User: The target is archease from Natronococcus sp. AD5, possibly a single domain of it: MSYTILDHPADVKFRTTGTTLEEAFANVVCAVANIVESENIIDQRDESSLQREIQIEAESREALLFDFLDQLILLQDLEDAVVSHAEDLTIVETENNTYTLLATIVIRPIPSGKAFLDVKAPTYSEMRIESNDEWILDAVLDI

The starting design is a 63-residue minibinder: QSLEYDLRRVRAAIRYLRNLRRQVIRENPGDEEVIRAAFEEAFEMFFKLLAFLAERRARDAQQ

The predicted pose of the binder on its target:
């Protein structure tokens, strides 16, 4: 008789708000940064930040948020870095109900030889994007 | 085969390469810059493929 003990994924849910959709999306970067920082021991004496430009096209606000989160995780994977915040984030809706997001993402490299806990993927589970008095974005990350 | 499936496979390959790069650096701590340079071409190749598939998906969504 053989068996294997499998890892169970952990999830974390966050909410961002903003007076504009752009503000709420920019705050997603800060939320991801805090999630990673709360799950890791990160040396705050990192030397310099780096900037990376991203452009995303999507057919809905929900797809835009999903792809945005995935791009943030991809940047962290490619650069061995943690996201910090977004600069100059714009979202434009085109005639074909396509959303285009442009942003500069500021990242901080992780010190050599140090690993951080992975954020594995965004999910559509429990995702909400609503606009009333302000924009509210809820999303779940698979950790 | 759907573009979403292909995007997931390419993304998984990028994460695998990142994990391998981290392991090689951990095992050779004085050689980080050389190791990152050696992996750079592979990452560029997968990133270009990911970007192509993502753009293809966006165009197909407009049909």
């Amino acid at each position: 008789m053989s068996y294997t003990i499998l890892d169970h994924p952990a999830d974390v849910k966050f909410r961002t708000t903003g007076t504009t959709l752009e503000e709420a999306f920019a705050n997603v970067v800060c939320a991801v940064a805090n999630i990673v920082e709360s799950e890791n021991i990160i040396d705050q004496r990192d030397e310099s930040s780096l900037q990376r430009e991203i452009q995303i096209e999507a057919e809905s606000r929900e797809a835009l948020l999903f792809d945005f989160l995935d791009q943030l995780i991809l940047l962290q994977d490619l650069e061995d870095a943690v996201v910090s915040h977004a600069e100059d984030l714009t979202i434009v809706e085109t005639e074909n109900n396509t959303y285009t997001l442009l942003a500069t993402i500021v990242i901080r490299p992780i010190p050599s030889g140090k690993a951080f806990l992975d954020v594995k993927a965004p999910t559509y589970s429990e995702m909400r994007i609503e606009s009333n008095d302000e924009w509210i974005l809820d999303a779940v990350l698979d950790i | 085969q759907s573009l979403e499936y292909d995007l997931r496979r390419v993304r998984a390959a990028i994460r695998y390469l990142r994990n391998l790069r981290r392991q090689v650096i951990r095992e050779n701590p004085g050689d980080e810059e050389v190791i990152r340079a050696a992996f750079e071409e592979a990452f560029e190749m997968f990133f270009k493929l990911l970007a192509f598939l993502a753009e293809r998906r966006a165009r197909d969504a407009q049909q």

What is the site like?

Expert: It is largely acidic. On the target, helical D67, D70 and D77 and loop residues D80 and D118 lie around the hydrophobic I73, L74 and L78. The binder's first helix presents R11, I14, R15, R18, R21 and R22, and its second presents E32, R36, F43, F47, L50 and R57. All structures and outcomes here are computed, not measured, with binding predicted from a model's rating of the interface. Each mutant is compared with the reference, the best design so far.

User: What happens with R11Q and R15F in the binder's first helix?

Expert: The modelled interface deteriorates sharply. In the reference, R11 forms salt bridges with target D70 and D77, while R15 pairs with D77 and hydrogen-bonds to the V119 backbone. The mutant has no reliable pose. Losing positive charge is a likely cause, though the blame cannot be divided between the substitutions.

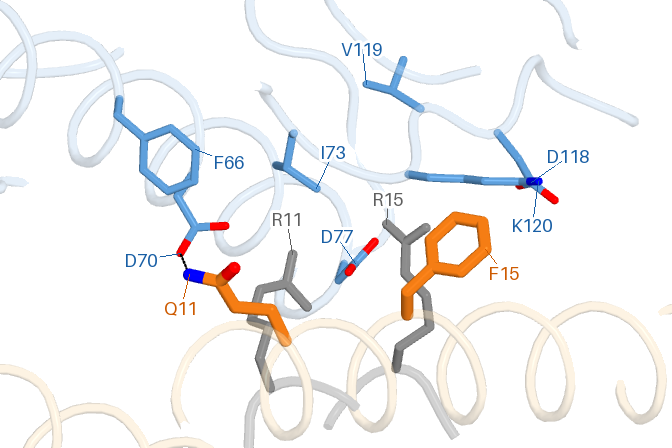
R11Q and R15F near target D70, D77 and V119, with old side chains gray, new ones orange and target residues blue. Dashes in these pictures mark polar contacts in a single prediction; only those that persist from model to model count as bonds in the text.

User: And R22N, further along that helix?

Expert: It is strongly disfavored by the calculation. R22 forms salt bridges with target loop residues D80 and D118. Asparagine is short and neutral, so presumably cannot replace them, and the binder is no longer placed with confidence.

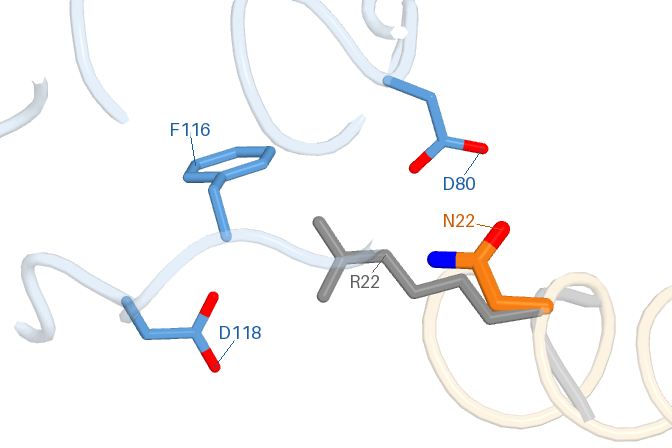
R22N laid onto the earlier pose, near target D80, F116 and D118.

User: What about R11N alone?

Expert: This mutant is far inferior by the score. Besides pairing with target D70 and D77, R11 lies against I73 and L74. Asparagine offers neither the charge nor the long aliphatic stem, which may explain why no dependable pose emerges.

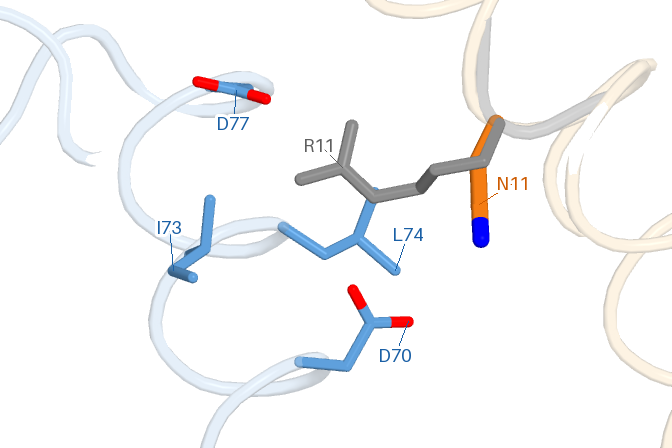
R11N laid onto the earlier pose, near target D70, I73, L74 and D77.

User: How does R36E in the second helix fare?

Expert: It is predicted to be very harmful. R36 rests against target D80 and forms a salt bridge with it. Glutamate would probably turn that attraction into repulsion, and the model finds no convincing arrangement.

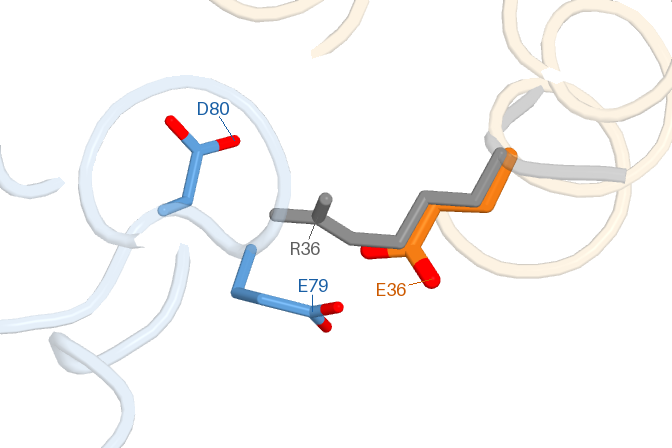
R36E laid onto the earlier pose, beside target E79 and D80.

User: What do R15E and R18M do together?

Expert: The calculation disfavors them heavily. Both first-helix arginines pair with target D77, and R18 also pairs with D118. The mutant puts an acid and a neutral residue against this negative patch, and its pose is uncertain. The charge change is a plausible cause, but neither substitution is isolated here.

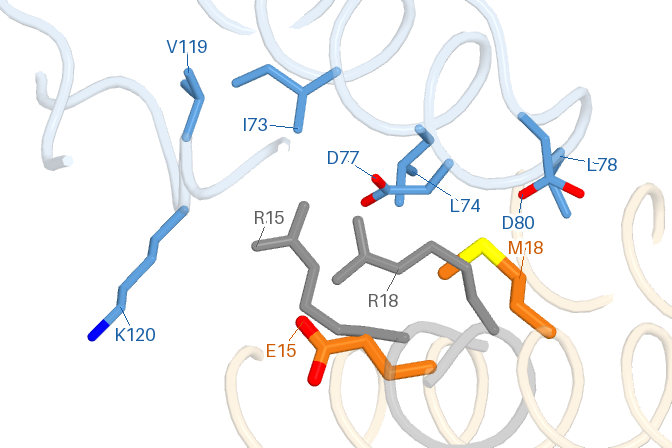
R15E and R18M near target D77, D80 and V119.

User: What about F43L in the second helix?

Expert: The modelled interface deteriorates, plainly though not drastically. The F43 ring sits against target L78. Leucine is also hydrophobic but may fit differently; without a trustworthy pose, the contacts cannot say.

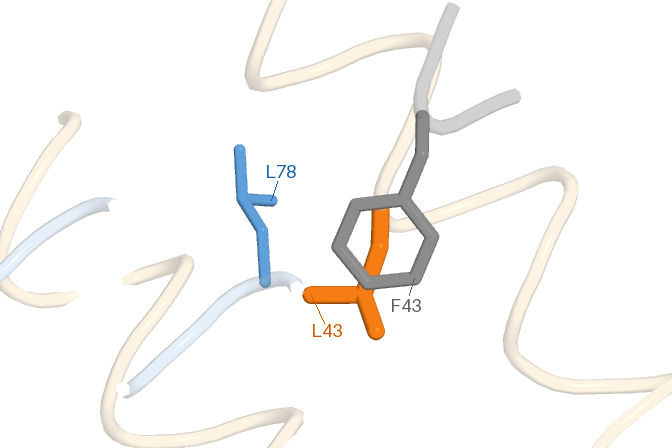
F43L beside target L78.

User: And F43I?

Expert: By the score it is greatly inferior. Isoleucine replaces the ring on target L78 with a branched chain, and no secure pose results. Hydrophobic character alone apparently does not guarantee a fit here.

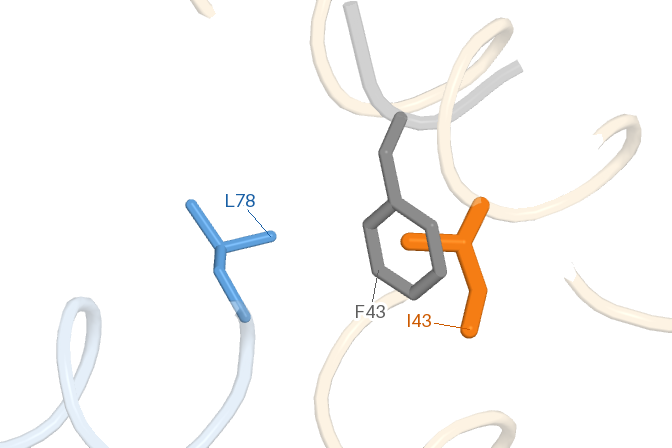
F43I beside target L78.

User: What does R22V do?

Expert: The prediction is that it does serious harm. Valine cannot make R22's salt bridges with target D80 and D118, and the binder's placement becomes doubtful. As both polar asparagine and nonpolar valine fare badly, the position probably needs charge, reach or both.

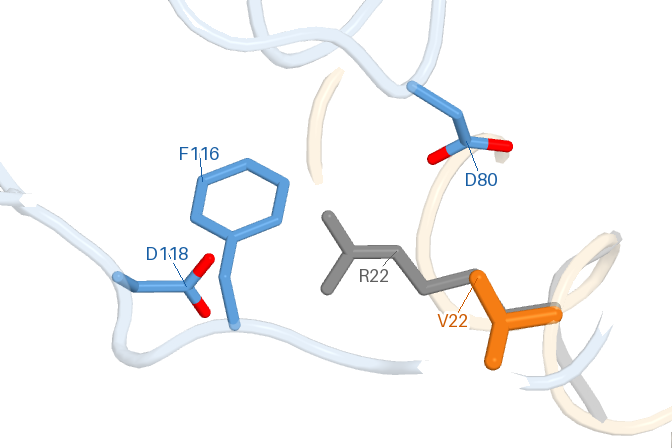
R22V laid onto the earlier pose, near target D80, F116 and D118.

User: How about R21K in the first helix?

Expert: It is favored by the calculation and becomes the reference. R21 hydrogen-bonds to the backbone of target D77 and L78 and pairs with D80. Lysine gives up those hydrogen bonds but keeps the salt bridge and packs against D80.

Binder I14 shifts from target L74 to D77 and L78, and R15 settles against D77, while R11 loses its bridge to D77 and R22 its bridge to D118. Retaining the charge probably makes lysine acceptable, but this mixed exchange does not clearly explain the gain.

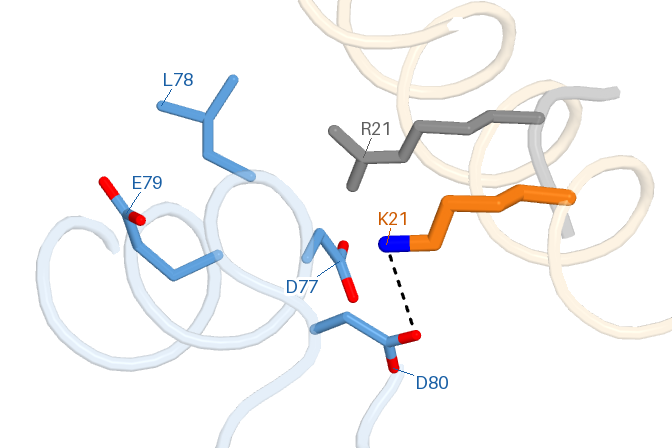
R21K near target D77, L78, E79 and D80.

User: With K21 in place, what does F43I do?

Expert: The modelled interface again deteriorates severely. F43 still touches target L78 in the reference, while the mutant has no credible pose. Isoleucine is a poor substitute in either background.

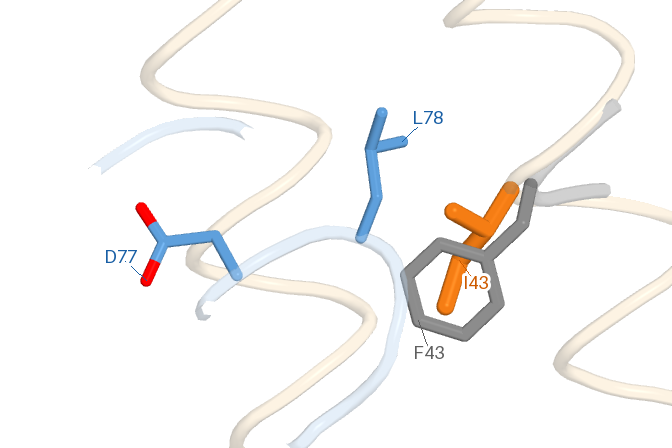
F43I laid onto the earlier pose, near target D77 and L78.

User: And F43V?

Expert: This is predicted to be harmless, scoring about level, so the reference keeps F43. Valine maintains the contact with target L78. Binder R15 moves its backbone hydrogen bond from target V119 to K120 and lies against D118 and K120, while R18 stops packing on D77. Why valine is tolerated when the similar isoleucine is not remains unexplained.

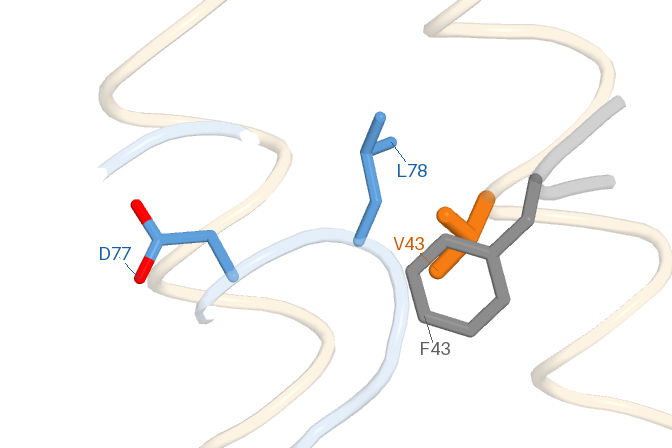
F43V near target D77 and L78.

User: What about R22N in the K21 background?

Expert: It is far inferior by the score here too. In this reference R22 pairs only with target D80, yet asparagine still leaves the pose unresolved. That suggests the arginine matters even without its link to D118.

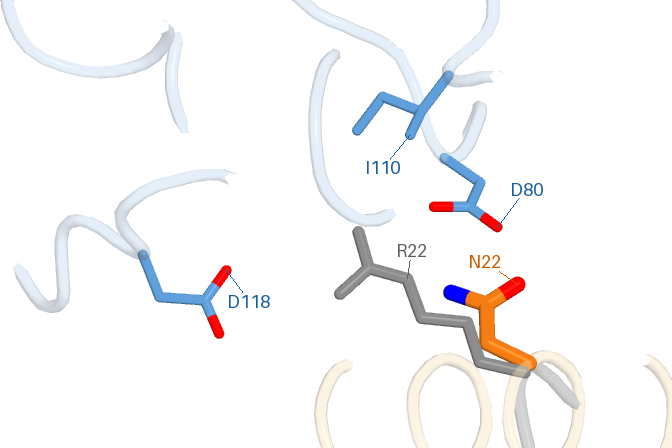
R22N laid onto the earlier pose, near target D80, I110 and D118.

User: What happens with F47V in the second helix?

Expert: The modelled interface improves, and the reference now carries K21 and V47. Valine touches target L78, as phenylalanine does. Binder R15 gains contact with target D118 and R22 with A115, while K21 stops packing against D80. The smaller side chain may let the binder settle differently against the target's loop.

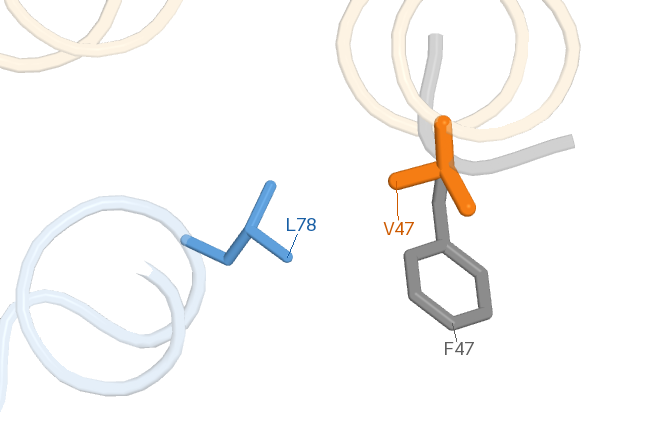
F47V beside target L78.

User: How does R15E fare by itself?

Expert: The calculation comes out strongly against it. R15 lies against target D77 and D118, forms a salt bridge with D77 and hydrogen-bonds to the V119 backbone. Glutamate cannot supply those bonds and probably repels the aspartates, leaving no well-defined pose.

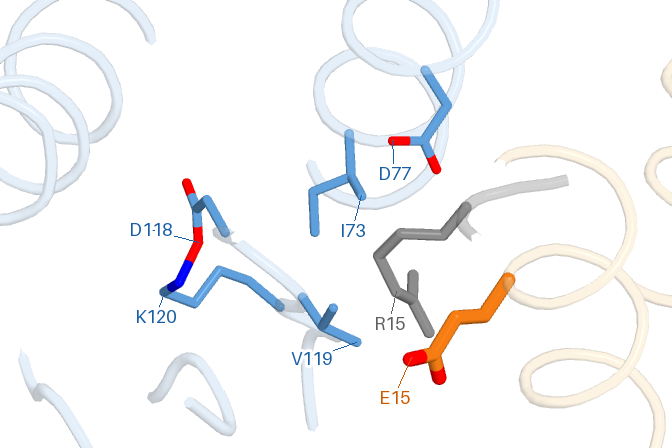
R15E near target D77, D118 and V119.

User: And R15P?

Expert: It is predicted to be highly harmful. Proline only grazes target D77, without the arginine's salt bridge or hydrogen bond, and may also distort the helix. Binder R11 and R22 regain bridges to target D77 and D118, and I14 returns to L74, but L50 leaves L74. Every replacement tried at 15 removes the positive charge, a likely shared problem.

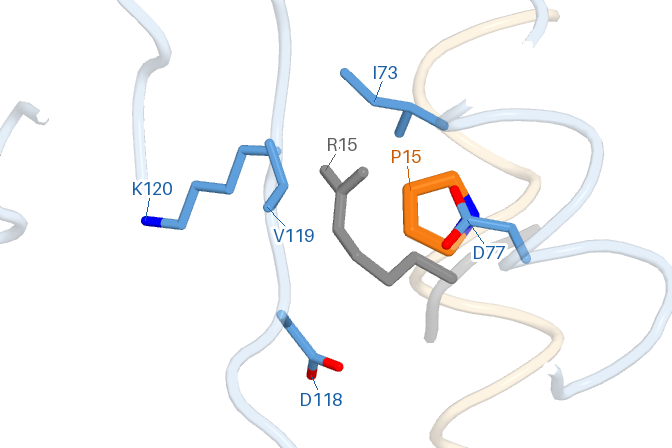
R15P near target D77, D118 and V119.

User: What about K21R together with A58L, near the end of the binder's second helix?

Expert: The pair is superior by the score, so the reference now has R21, V47 and L58. R21 keeps the bridge to target D80 and recovers its hydrogen bonds to the D77 and L78 backbone. Binder A58 has no steady contact, whereas leucine reaches E57 and A58 on a target strand.

Binder R11 also regains its bridge to target D77 but loses a backbone hydrogen bond to D70, I14 moves onto L74, and R36 packs against D80. Extending the interface is a plausible benefit, though neither substitution can take sole credit.

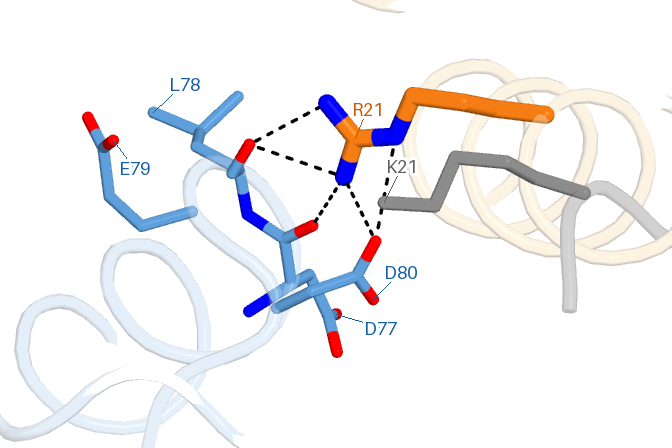
K21R near target D77, L78, E79 and D80.

User: What do E55Q and L58E in that second helix do?

Expert: Together they make the modelled interface deteriorate greatly. Binder E55 sits near the like-charged target E57, so glutamine might be expected to relieve repulsion. However, L58E adds another acid and gives up leucine's packing on the strand, and neither new residue holds a steady contact. Binder R11 also loses its bridge to target D77. The change at 58 is a reasonable suspect, but is not isolated.

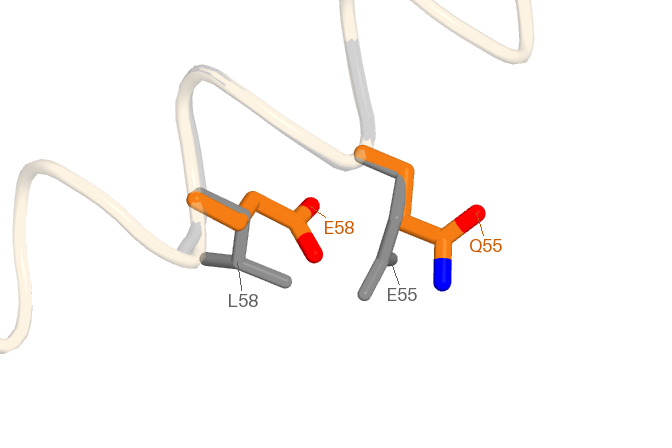
E55Q and L58E with the old binder laid onto the new pose, and no target residue close enough to draw.

User: And L50I with L58A, on the same helix?

Expert: This mutant is strongly disfavored, and the reference stands. Isoleucine at 50 still touches target L74, but alanine at 58 falls short of target E57 and A58. Binder R21 also loses its bridge to target D80 and its hydrogen bond to D77. The result fits a useful role for L58, although L50I may contribute.

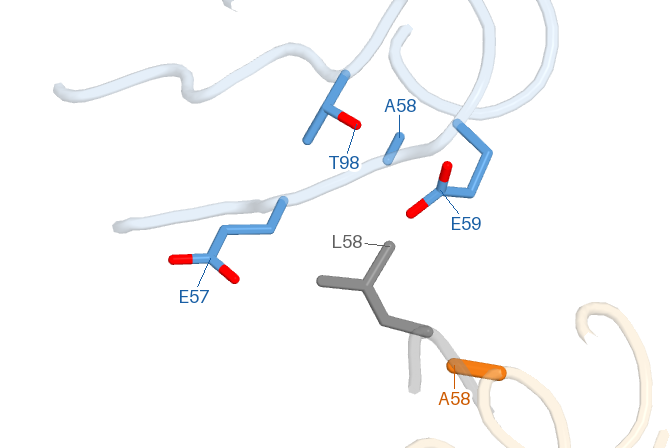
L58A near target E57, A58, E59 and T98.

User: Which design is best overall?

Expert: The one with F47V and A58L, with position 21 back at arginine. It is far superior to the start by the score, and its predicted interface is confident: QSLEYDLRRVRAAIRYLRNLRRQVIRENPGDEEVIRAAFEEAFEMFVKLLAFLAERRLRDAQQ

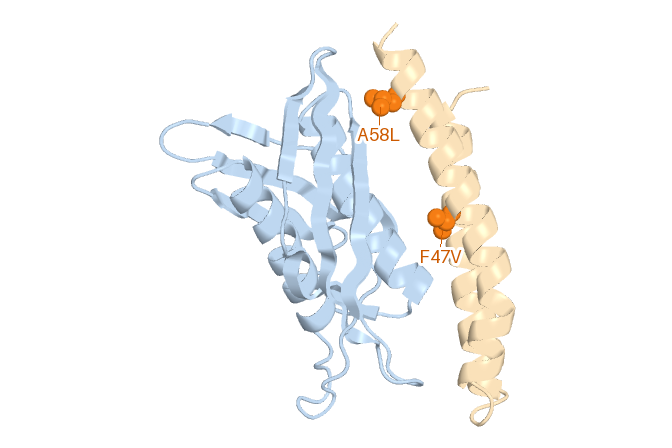
The whole final complex, with the target pale blue, the binder pale orange and side chains that differ from the start as orange spheres.

User: What does this target want from a binder?

Expert: The predictions favor long, positive side chains facing its aspartates: binder R11 at target D70 and D77, R15 at D77 and the V119 backbone, and R22 and R36 at D80. Single substitutions support each of these. R18, facing D77 and D118, fits the pattern but is only changed in a pair. Position 21 accepts lysine or arginine beside D80.

They also favor hydrophobic cover for target L74 and L78, supplied by binder I14, L50, F43 and V47. Valine is preferred to phenylalanine at 47, while 43 accepts phenylalanine or valine. Leucine at 58 appears to extend the interface onto the target's strand, though that evidence comes from paired substitutions.

The calculations argue against acidic or short neutral residues in place of those key arginines, proline at 15, leucine or isoleucine at 43 and, less certainly, alanine or glutamate at 58.